# Tuning a minibinder against a Bacillota AP2 domain-containing protein

The target, an AP2 domain-containing protein from Bacillota: MDLWNKEGIPHKGWKCIDIEDLAEGLDELDAEERKDYYETCEMCNHEGIRYVHIMEHPEYSEHLRVGCSCAERMEEDYVTPQLREKNLRKKFSRLKTFRKRTWVQNFNGNYMLKFKGYFITIMPSKYKKGEYGIIFRNKQYWKYESLEKAKRAAFDIIDEYLQQRPANGIYLPY

The starting binder, 75 residues long: DEEVYLDGDSVYIKYKGLALDLYFDVENGYVTVDIILNGYPIFEKKIKVKNEEEVKKVVEEYTKKFNELVKELEK

In silico complex, binder last:
Amino acid sequence: MDLWNKEGIPHKGWKCIDIEDLAEGLDELDAEERKDYYETCEMCNHEGIRYVHIMEHPEYSEHLRVGCSCAERMEEDYVTPQLREKNLRKKFSRLKTFRKRTWVQNFNGNYMLKFKGYFITIMPSKYKKGEYGIIFRNKQYWKYESLEKAKRAAFDIIDEYLQQRPANGIYLPY
Amino acid sequence: DEEVYLDGDSVYIKYKGLALDLYFDVENGYVTVDIILNGYPIFEKKIKVKNEEEVKKVVEEYTKKFNELVKELEK
Repeated sequence: MDLWNKEGIPHKGWKCIDIEDLAEGLDELDAEERKDYYETCEMCNHEGIRYVHIMEHPEYSEHLRVGCSCAERMEEDYVTPQLREKNLRKKFSRLKTFRKRTWVQNFNGNYMLKFKGYFITIMPSKYKKGEYGIIFRNKQYWKYESLEKAKRAAFDIIDEYLQQRPANGIYLPY
Repeated sequence: DEEVYLDGDSVYIKYKGLALDLYFDVENGYVTVDIILNGYPIFEKKIKVKNEEEVKKVVEEYTKKFNELVKELEK
């Protein structure tokens, strides 16, 4: 029985608070293997949901994890959920190209990369074995458990900074 | 041969240890041009652009210059 037909469940007035791509980090798996990680929409019970919209309502005590179609109905917005998925696909396209760049390890053991005009540095901890830190625009971020995790976090940090800046009115042909 | 990667706001072209990294900085109205050798940035230029046509001109100019550089390295 789905929640659309259950008493006491609001049908409208939901707000999306996050989106997840359940195929993230699964590039090594084939399509059949990736399906094992997909979820069932908690609102309508549709199986095989790759992009999960996480929904909140003031009159419901739990978050719901739903597919795009249910998110549209719950938000009463038939555009924004599709854009969230599109933007997430674009982000992972940018991650894929980020990974093609070459990090350089300096004499002091730090790793450096210039990406989209900005320098970002990964520092092995001198005090705690196996810990890494990141410096970006004079801010430090610590407690990464491996170089691979630090490189992924470095992407998230620089990409979030670049994507949140307002457009200046120039249309780019990409 | 050359490897080309696109991500919606950048063009990244690799040939062996040489790379061209073009970034379309929408916020500031620039195209950032970086030439990279073995991971080391050896050239950077920021070119102010007013519109899509100027962006295309920068991309065409620097892609052409990069390909000329690649040809010189093959000699």

The site on the target was rich in positive charge. It included a helix bearing Arg94, Thr97 and Lys100, the adjoining Arg101, a strand and loop bearing Lys114 and Lys116, and a C-terminal loop running from Arg165 to the hydrophobic Leu172, Pro173 and Tyr174. The binder met it mainly with strands and loops.

All structures and outcomes here were computed, and none was tested experimentally. Each mutant was built from and compared with the incumbent, the best design up to that point.

## 1. Tyr5→Asp/Asp34→Gln

Predicted affinity fell sharply, and no reliable pose emerged. Tyr5, in the binder's first strand, had rested against target Thr97 and Lys100, while Asp34, in the fourth, had formed a salt bridge with target Lys114. Losing either the ring or the charge could have been responsible.

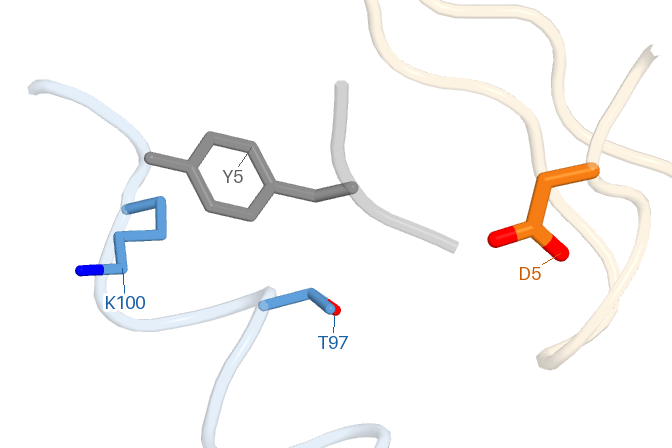
Tyr5→Asp overlaid on the earlier pose near Thr97 and Lys100, with the old side chain gray, the new one orange and target residues blue. Here and below, any dashes link polar atoms that lie close in one sampled model; a bond that most other predictions lack is treated as absent in the text.

## 2. Asp7→Leu

This change was predicted to be severely damaging, leaving the binder's placement uncertain. From its loop, Asp7 had touched target Arg94, hydrogen-bonded to Thr97 and paired with Lys116. Leucine offers neither charge nor a side-chain hydrogen bond, which probably made it a poor match for this polar spot.

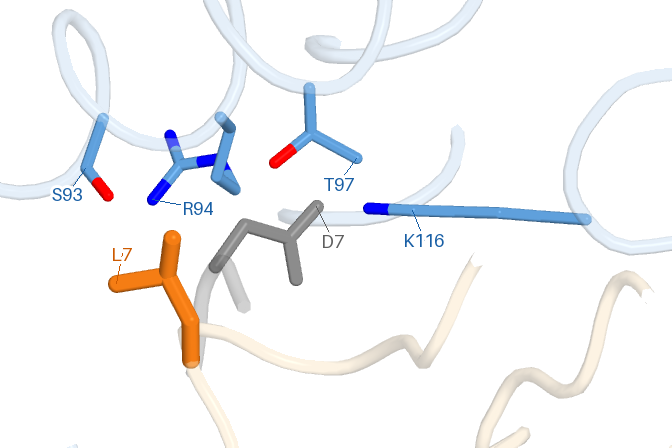
Asp7→Leu with target Ser93, Arg94, Thr97 and Lys116.

## 3. Asp25→Ser

The mutant was predicted to bind far more weakly. Asp25, in the binder's third strand, had formed a salt bridge with target Arg165. The binder now adopted a different pose, with Ser25 only grazing target Lys114, suggesting that the bridge had helped fix its orientation.

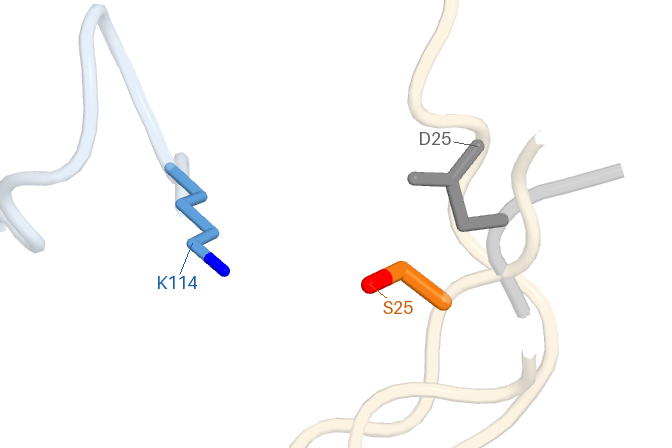
Asp25→Ser near target Lys114, with the old binder overlaid on the new pose.

## 4. Leu6→Pro/Asp25→Ser

The pair was predicted to be strongly deleterious and gave no dependable pose. Leu6, in the first strand, had only brushed target Ser93 and Thr97. Proline can disrupt a strand, but Asp25→Ser had been very costly alone, so proline's share was unknown.

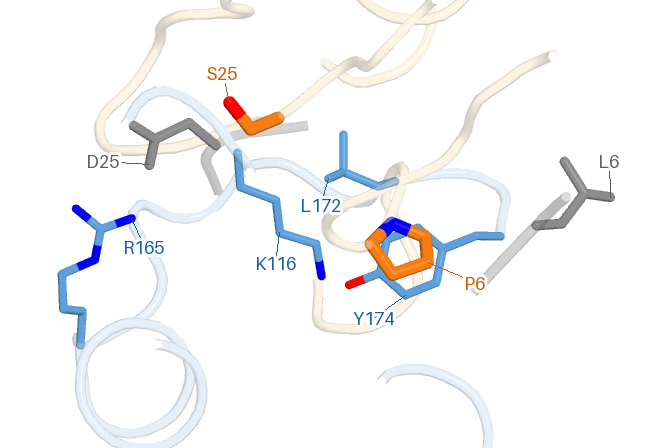
Leu6→Pro/Asp25→Ser overlaid on the earlier pose, with target Lys116, Arg165, Leu172 and Tyr174.

## 5. Leu6→Phe/Tyr40→Arg

These changes were predicted to be neutral together. Phe6 lay against target Tyr174, and Arg40, in the fifth strand, kept tyrosine's contact with target Val104, perhaps through its aliphatic stem. The new aromatic contact brought no net gain, and the starting design remained the incumbent.

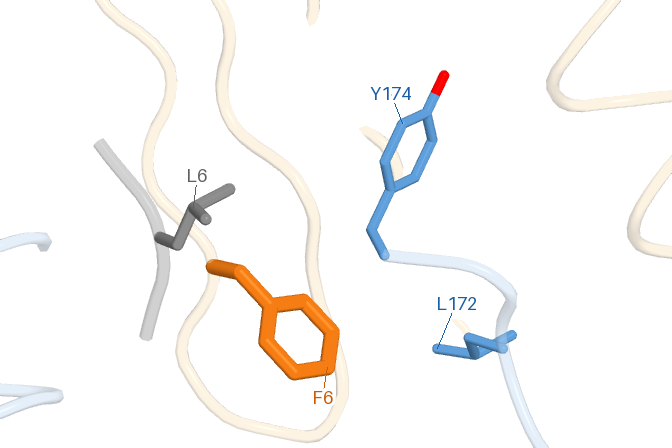
Leu6→Phe with target Leu172 and Tyr174.

## 6. Asp21→Glu/Thr32→Leu

Predicted affinity rose, and this mutant became the incumbent. In the third strand, Glu21 kept aspartate's salt bridge to target Arg101, while also lying against target Lys116 and hydrogen-bonding to its backbone. Leu32, in the fourth strand, only skimmed target Lys116 and Gly117, much as threonine had skimmed Gly117. Binder Lys56 lost contact with target Pro173. Glutamate's extra reach was a plausible explanation for the gain, but neither change was tried alone.

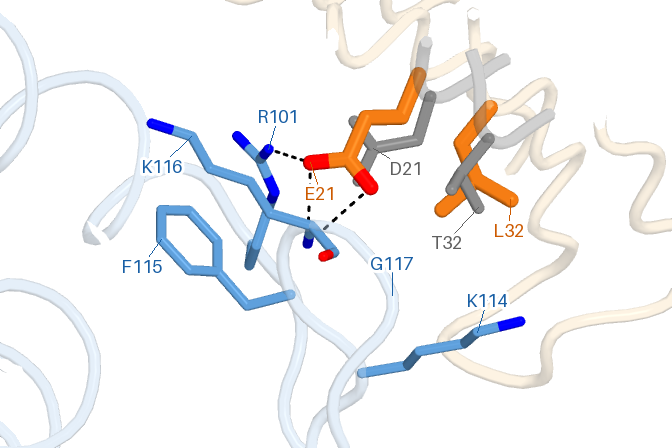
Asp21→Glu/Thr32→Leu with target Arg101, Lys114, Phe115, Lys116 and Gly117.

## 7. Glu21→Tyr/Lys50→Leu

Much weaker binding was predicted, with no trustworthy pose. Tyrosine removed the charge that had paired with target Arg101 and added bulk beside target Lys116. Lys50, in a binder loop, had scarcely reached target Ile170, making position 21 the likelier, though unproven, cause.

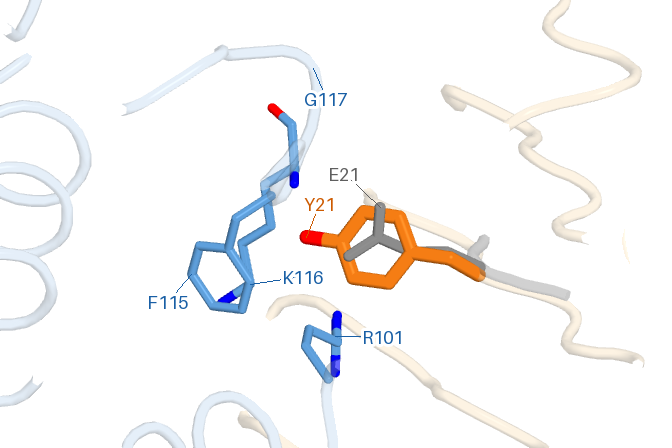
Glu21→Tyr overlaid on the earlier pose, with target Arg101, Phe115, Lys116 and Gly117.

## 8. Asp25→Gln/Tyr40→Met

Predicted affinity dropped steeply. The binder took another pose, in which Gln25 merely brushed target Lys114 and Met40 lay against target Arg137 and Asn138 instead of Val104. As with serine, an uncharged residue 25 accompanied loss of the bridge to target Arg165, although methionine may also have contributed.

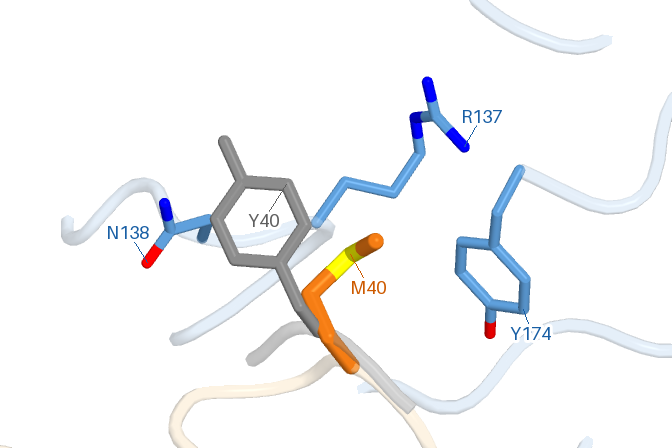
Tyr40→Met near target Arg137, Asn138 and Tyr174, with the old binder overlaid on the new pose.

## 9. Val26→Gln

This loop change was predicted to be highly deleterious. Val26 had nestled against target Leu172 and made a backbone hydrogen bond with Asn168, whereas Gln26 contacted Ala167 in a shifted pose. Binder Asp7 lost its hold on target Thr97, and new contacts, including a bridge from binder Asp34 to target Arg101, did not compensate. A long polar side chain apparently sat poorly here.

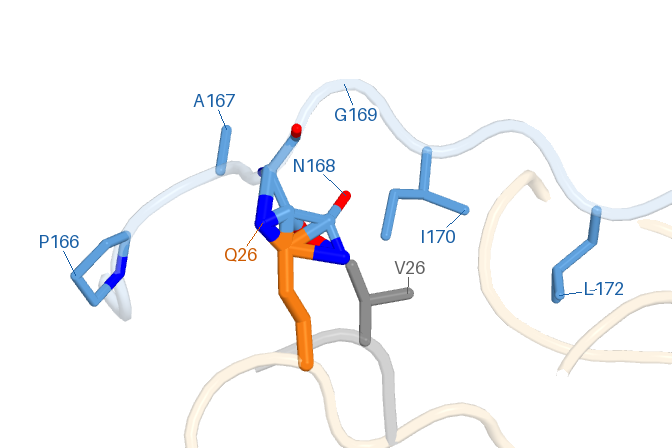
Val26→Gln beside target Pro166 through Ile170, and Leu172.

## 10. Asp25→Glu

Despite keeping its charge, the mutant was predicted to bind far more weakly, and its pose was unresolved. Taken with serine and glutamine, this suggested that the bridge to target Arg165 needed both a negative charge and aspartate's short reach.

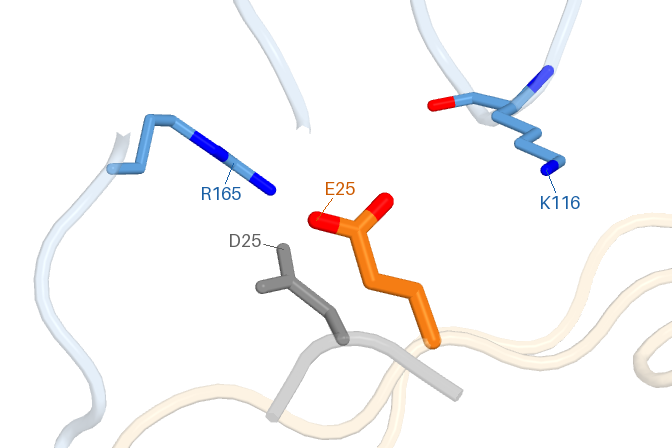
Asp25→Glu overlaid on the earlier pose, with target Lys116 and Arg165.

## 11. Lys14→Met/Glu44→Lys

The combination was predicted to be very damaging, and no convincing pose was found. Lys14, in the second strand, had hydrogen-bonded to the backbone of target Lys100, which methionine's side chain cannot do. Glu44, in the fifth, had paired with target Lys114, so reversing its charge could have introduced repulsion. The two effects could not be separated.

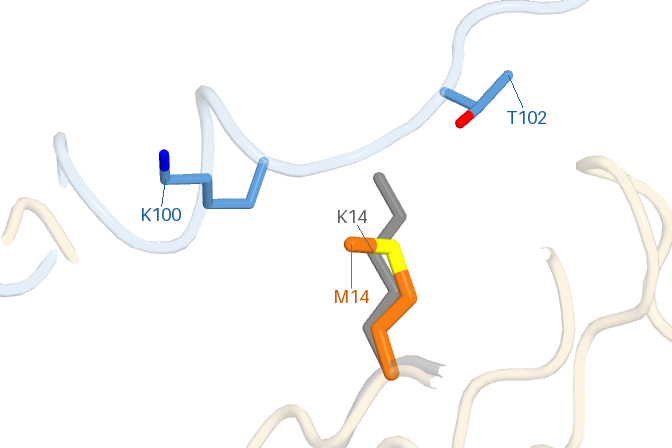
Lys14→Met overlaid on the earlier pose, with target Lys100 and Thr102.

## 12. Glu21→Asp/Pro41→Asn

Predicted affinity fell a long way, with no settled pose. Returning to aspartate shortened the side chain that had reached target Lys116, but the starting design had docked with Asp21. Suspicion therefore also fell on replacing Pro41, whose nonpolar ring, in the fifth strand, had rested on target Lys114 and Phe119.

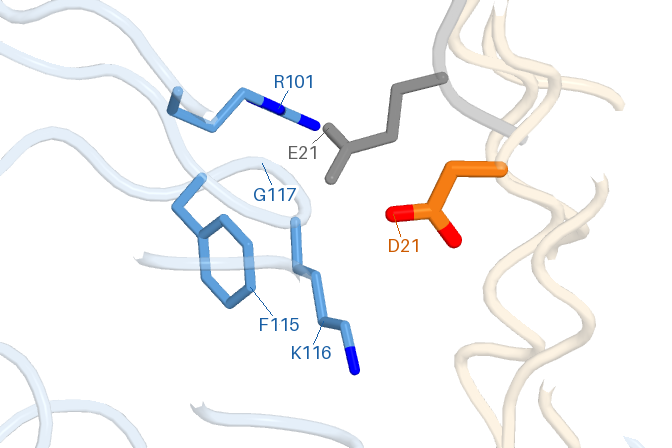
Glu21→Asp with target Arg101, Phe115, Lys116 and Gly117.

## 13. Glu27→Tyr

This change was predicted to be beneficial and was carried forward alongside Glu21 and Leu32. Tyr27 gave up glutamate's salt bridge to target Arg165 but still lay against Arg165 and Pro166 and kept the backbone hydrogen bond with Asn168. Binder Val26 and Lys56 regained contact with target Ala167 and Pro173, respectively. An aromatic face may have suited the arginine and proline better than another acid, since binder Asp25 already supplied a countercharge.

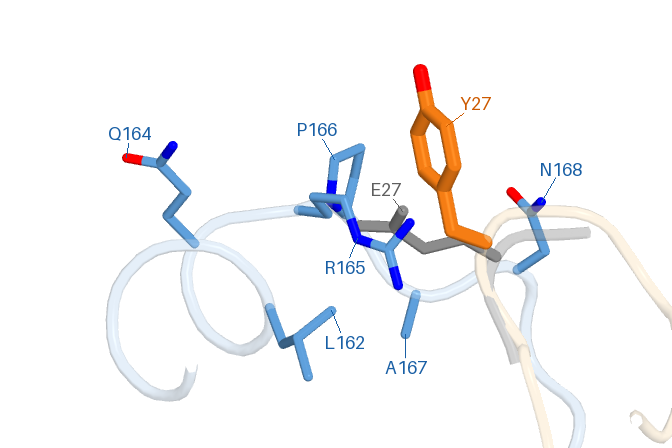
Glu27→Tyr with target Leu162 and Gln164 through Asn168.

## 14. Gly8→Glu

Predicted affinity was essentially unchanged, so the incumbent stayed. Gly8, in a loop, had made no lasting contact, whereas Glu8 touched target Lys90 and formed a salt bridge with Arg94. Meanwhile binder Leu32 settled against target Lys116, but the contacts with target Ala167 and Pro173 disappeared. Gains and losses may have cancelled.

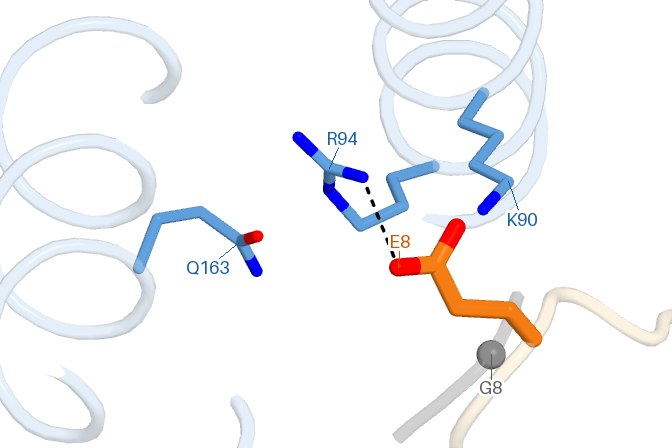
Gly8→Glu with target Lys90, Arg94 and Gln163.

## 15. Tyr5→Asp/Tyr23→Phe

The mutant was predicted to bind much more weakly. Asp5 still touched target Thr97 and Lys100 and even bridged to the lysine. Phe23, in the third strand, stayed against target Lys116 but lacked the hydroxyl that had bonded to Arg165. Binder Tyr12 and Asp34 also stopped packing against target Lys100 and Lys114, respectively. The new bridge did not offset these losses, and neither change could be singled out.

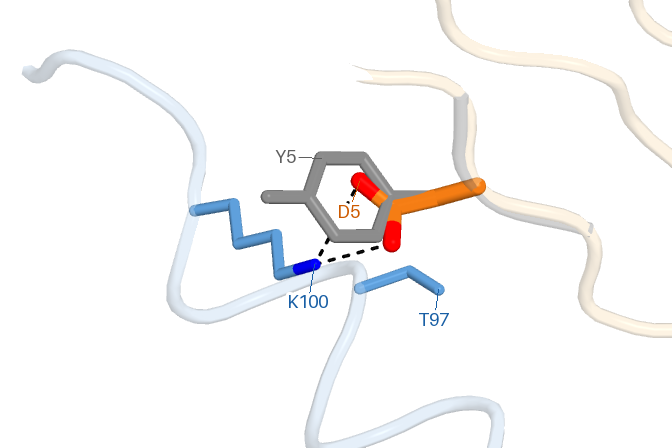
Tyr5→Asp with target Thr97 and Lys100.

## 16. Tyr5→Phe

This change was predicted to be tolerated, without displacing the incumbent. Phe5 covered target Thr97 and Lys100 as tyrosine had, so the hydroxyl seemed dispensable. The ring may have mattered, although aspartate was only ever tried here with a second change.

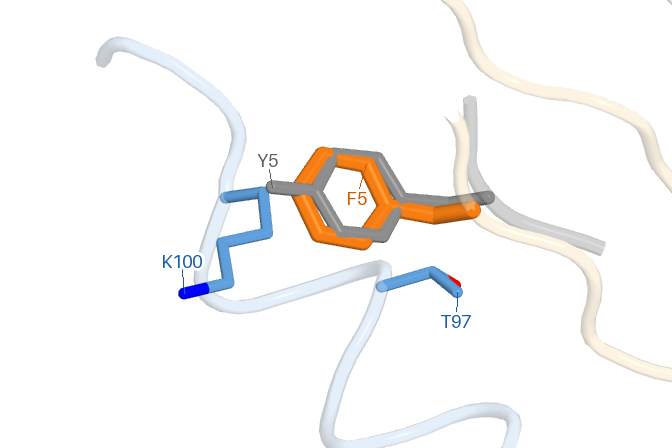
Tyr5→Phe with target Thr97 and Lys100.

## 17. Tyr12→Met/Val26→Ile

Predicted affinity fell, though less drastically than with Val26→Gln. Met12, in the second strand, kept tyrosine's contacts with target Lys100 and Arg101, and Ile26 added target Ile170 and Leu172 to Ala167. Binder Leu6 gained a backbone hydrogen bond with target Ser93, but binder Tyr5 lost contact with target Thr97, Asp7 lost its hydrogen bond to that threonine, and Asp34 stopped packing against target Lys114. The contacts did not reveal which change was responsible.

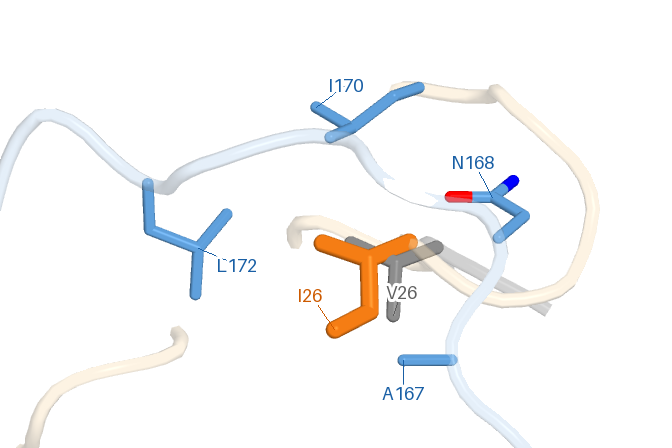
Val26→Ile with target Ala167, Asn168, Ile170 and Leu172.

## The final design and what the target wants

The best design was mutant 13, carrying Asp21→Glu/Glu27→Tyr/Thr32→Leu. It had a confidently modelled interface and was predicted to bind far more tightly than the starting design.

Its sequence: DEEVYLDGDSVYIKYKGLALELYFDVYNGYVLVDIILNGYPIFEKKIKVKNEEEVKKVVEEYTKKFNELVKELEK

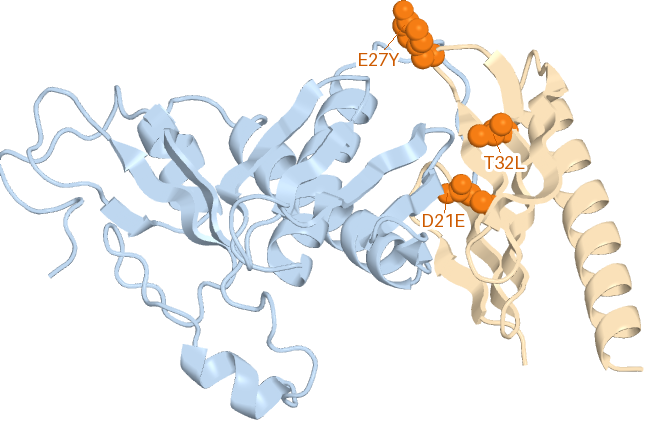
The whole final complex, with the target pale blue, the binder pale orange and side chains that differ from the start as orange spheres.

The predictions favored precisely placed acids facing the target's basic residues. The clearest cases were binder Asp25 against target Arg165, where even glutamate was damaging, and binder Asp7 against target Thr97 and Lys116. On evidence from paired changes only, they also favored Glu21 between target Arg101 and Lys116, with Leu32 alongside, and keeping Asp34, Pro41 and Glu44 around target Lys114.

Along the target's C-terminal loop, they favored compact, nonpolar Val26 and aromatic Tyr27 on the binder. Either tyrosine or phenylalanine served at binder position 5, over target Thr97 and Lys100. Binder Tyr12, Lys14 and Tyr23 looked worth keeping, though none was changed alone.

The changes to avoid were removing the anchoring acids, lengthening Asp25 and putting a long polar residue at position 26. Extra salt bridges were no guarantee of tighter predicted binding: adding one at position 8 brought no gain, while trading one for a ring at position 27 helped.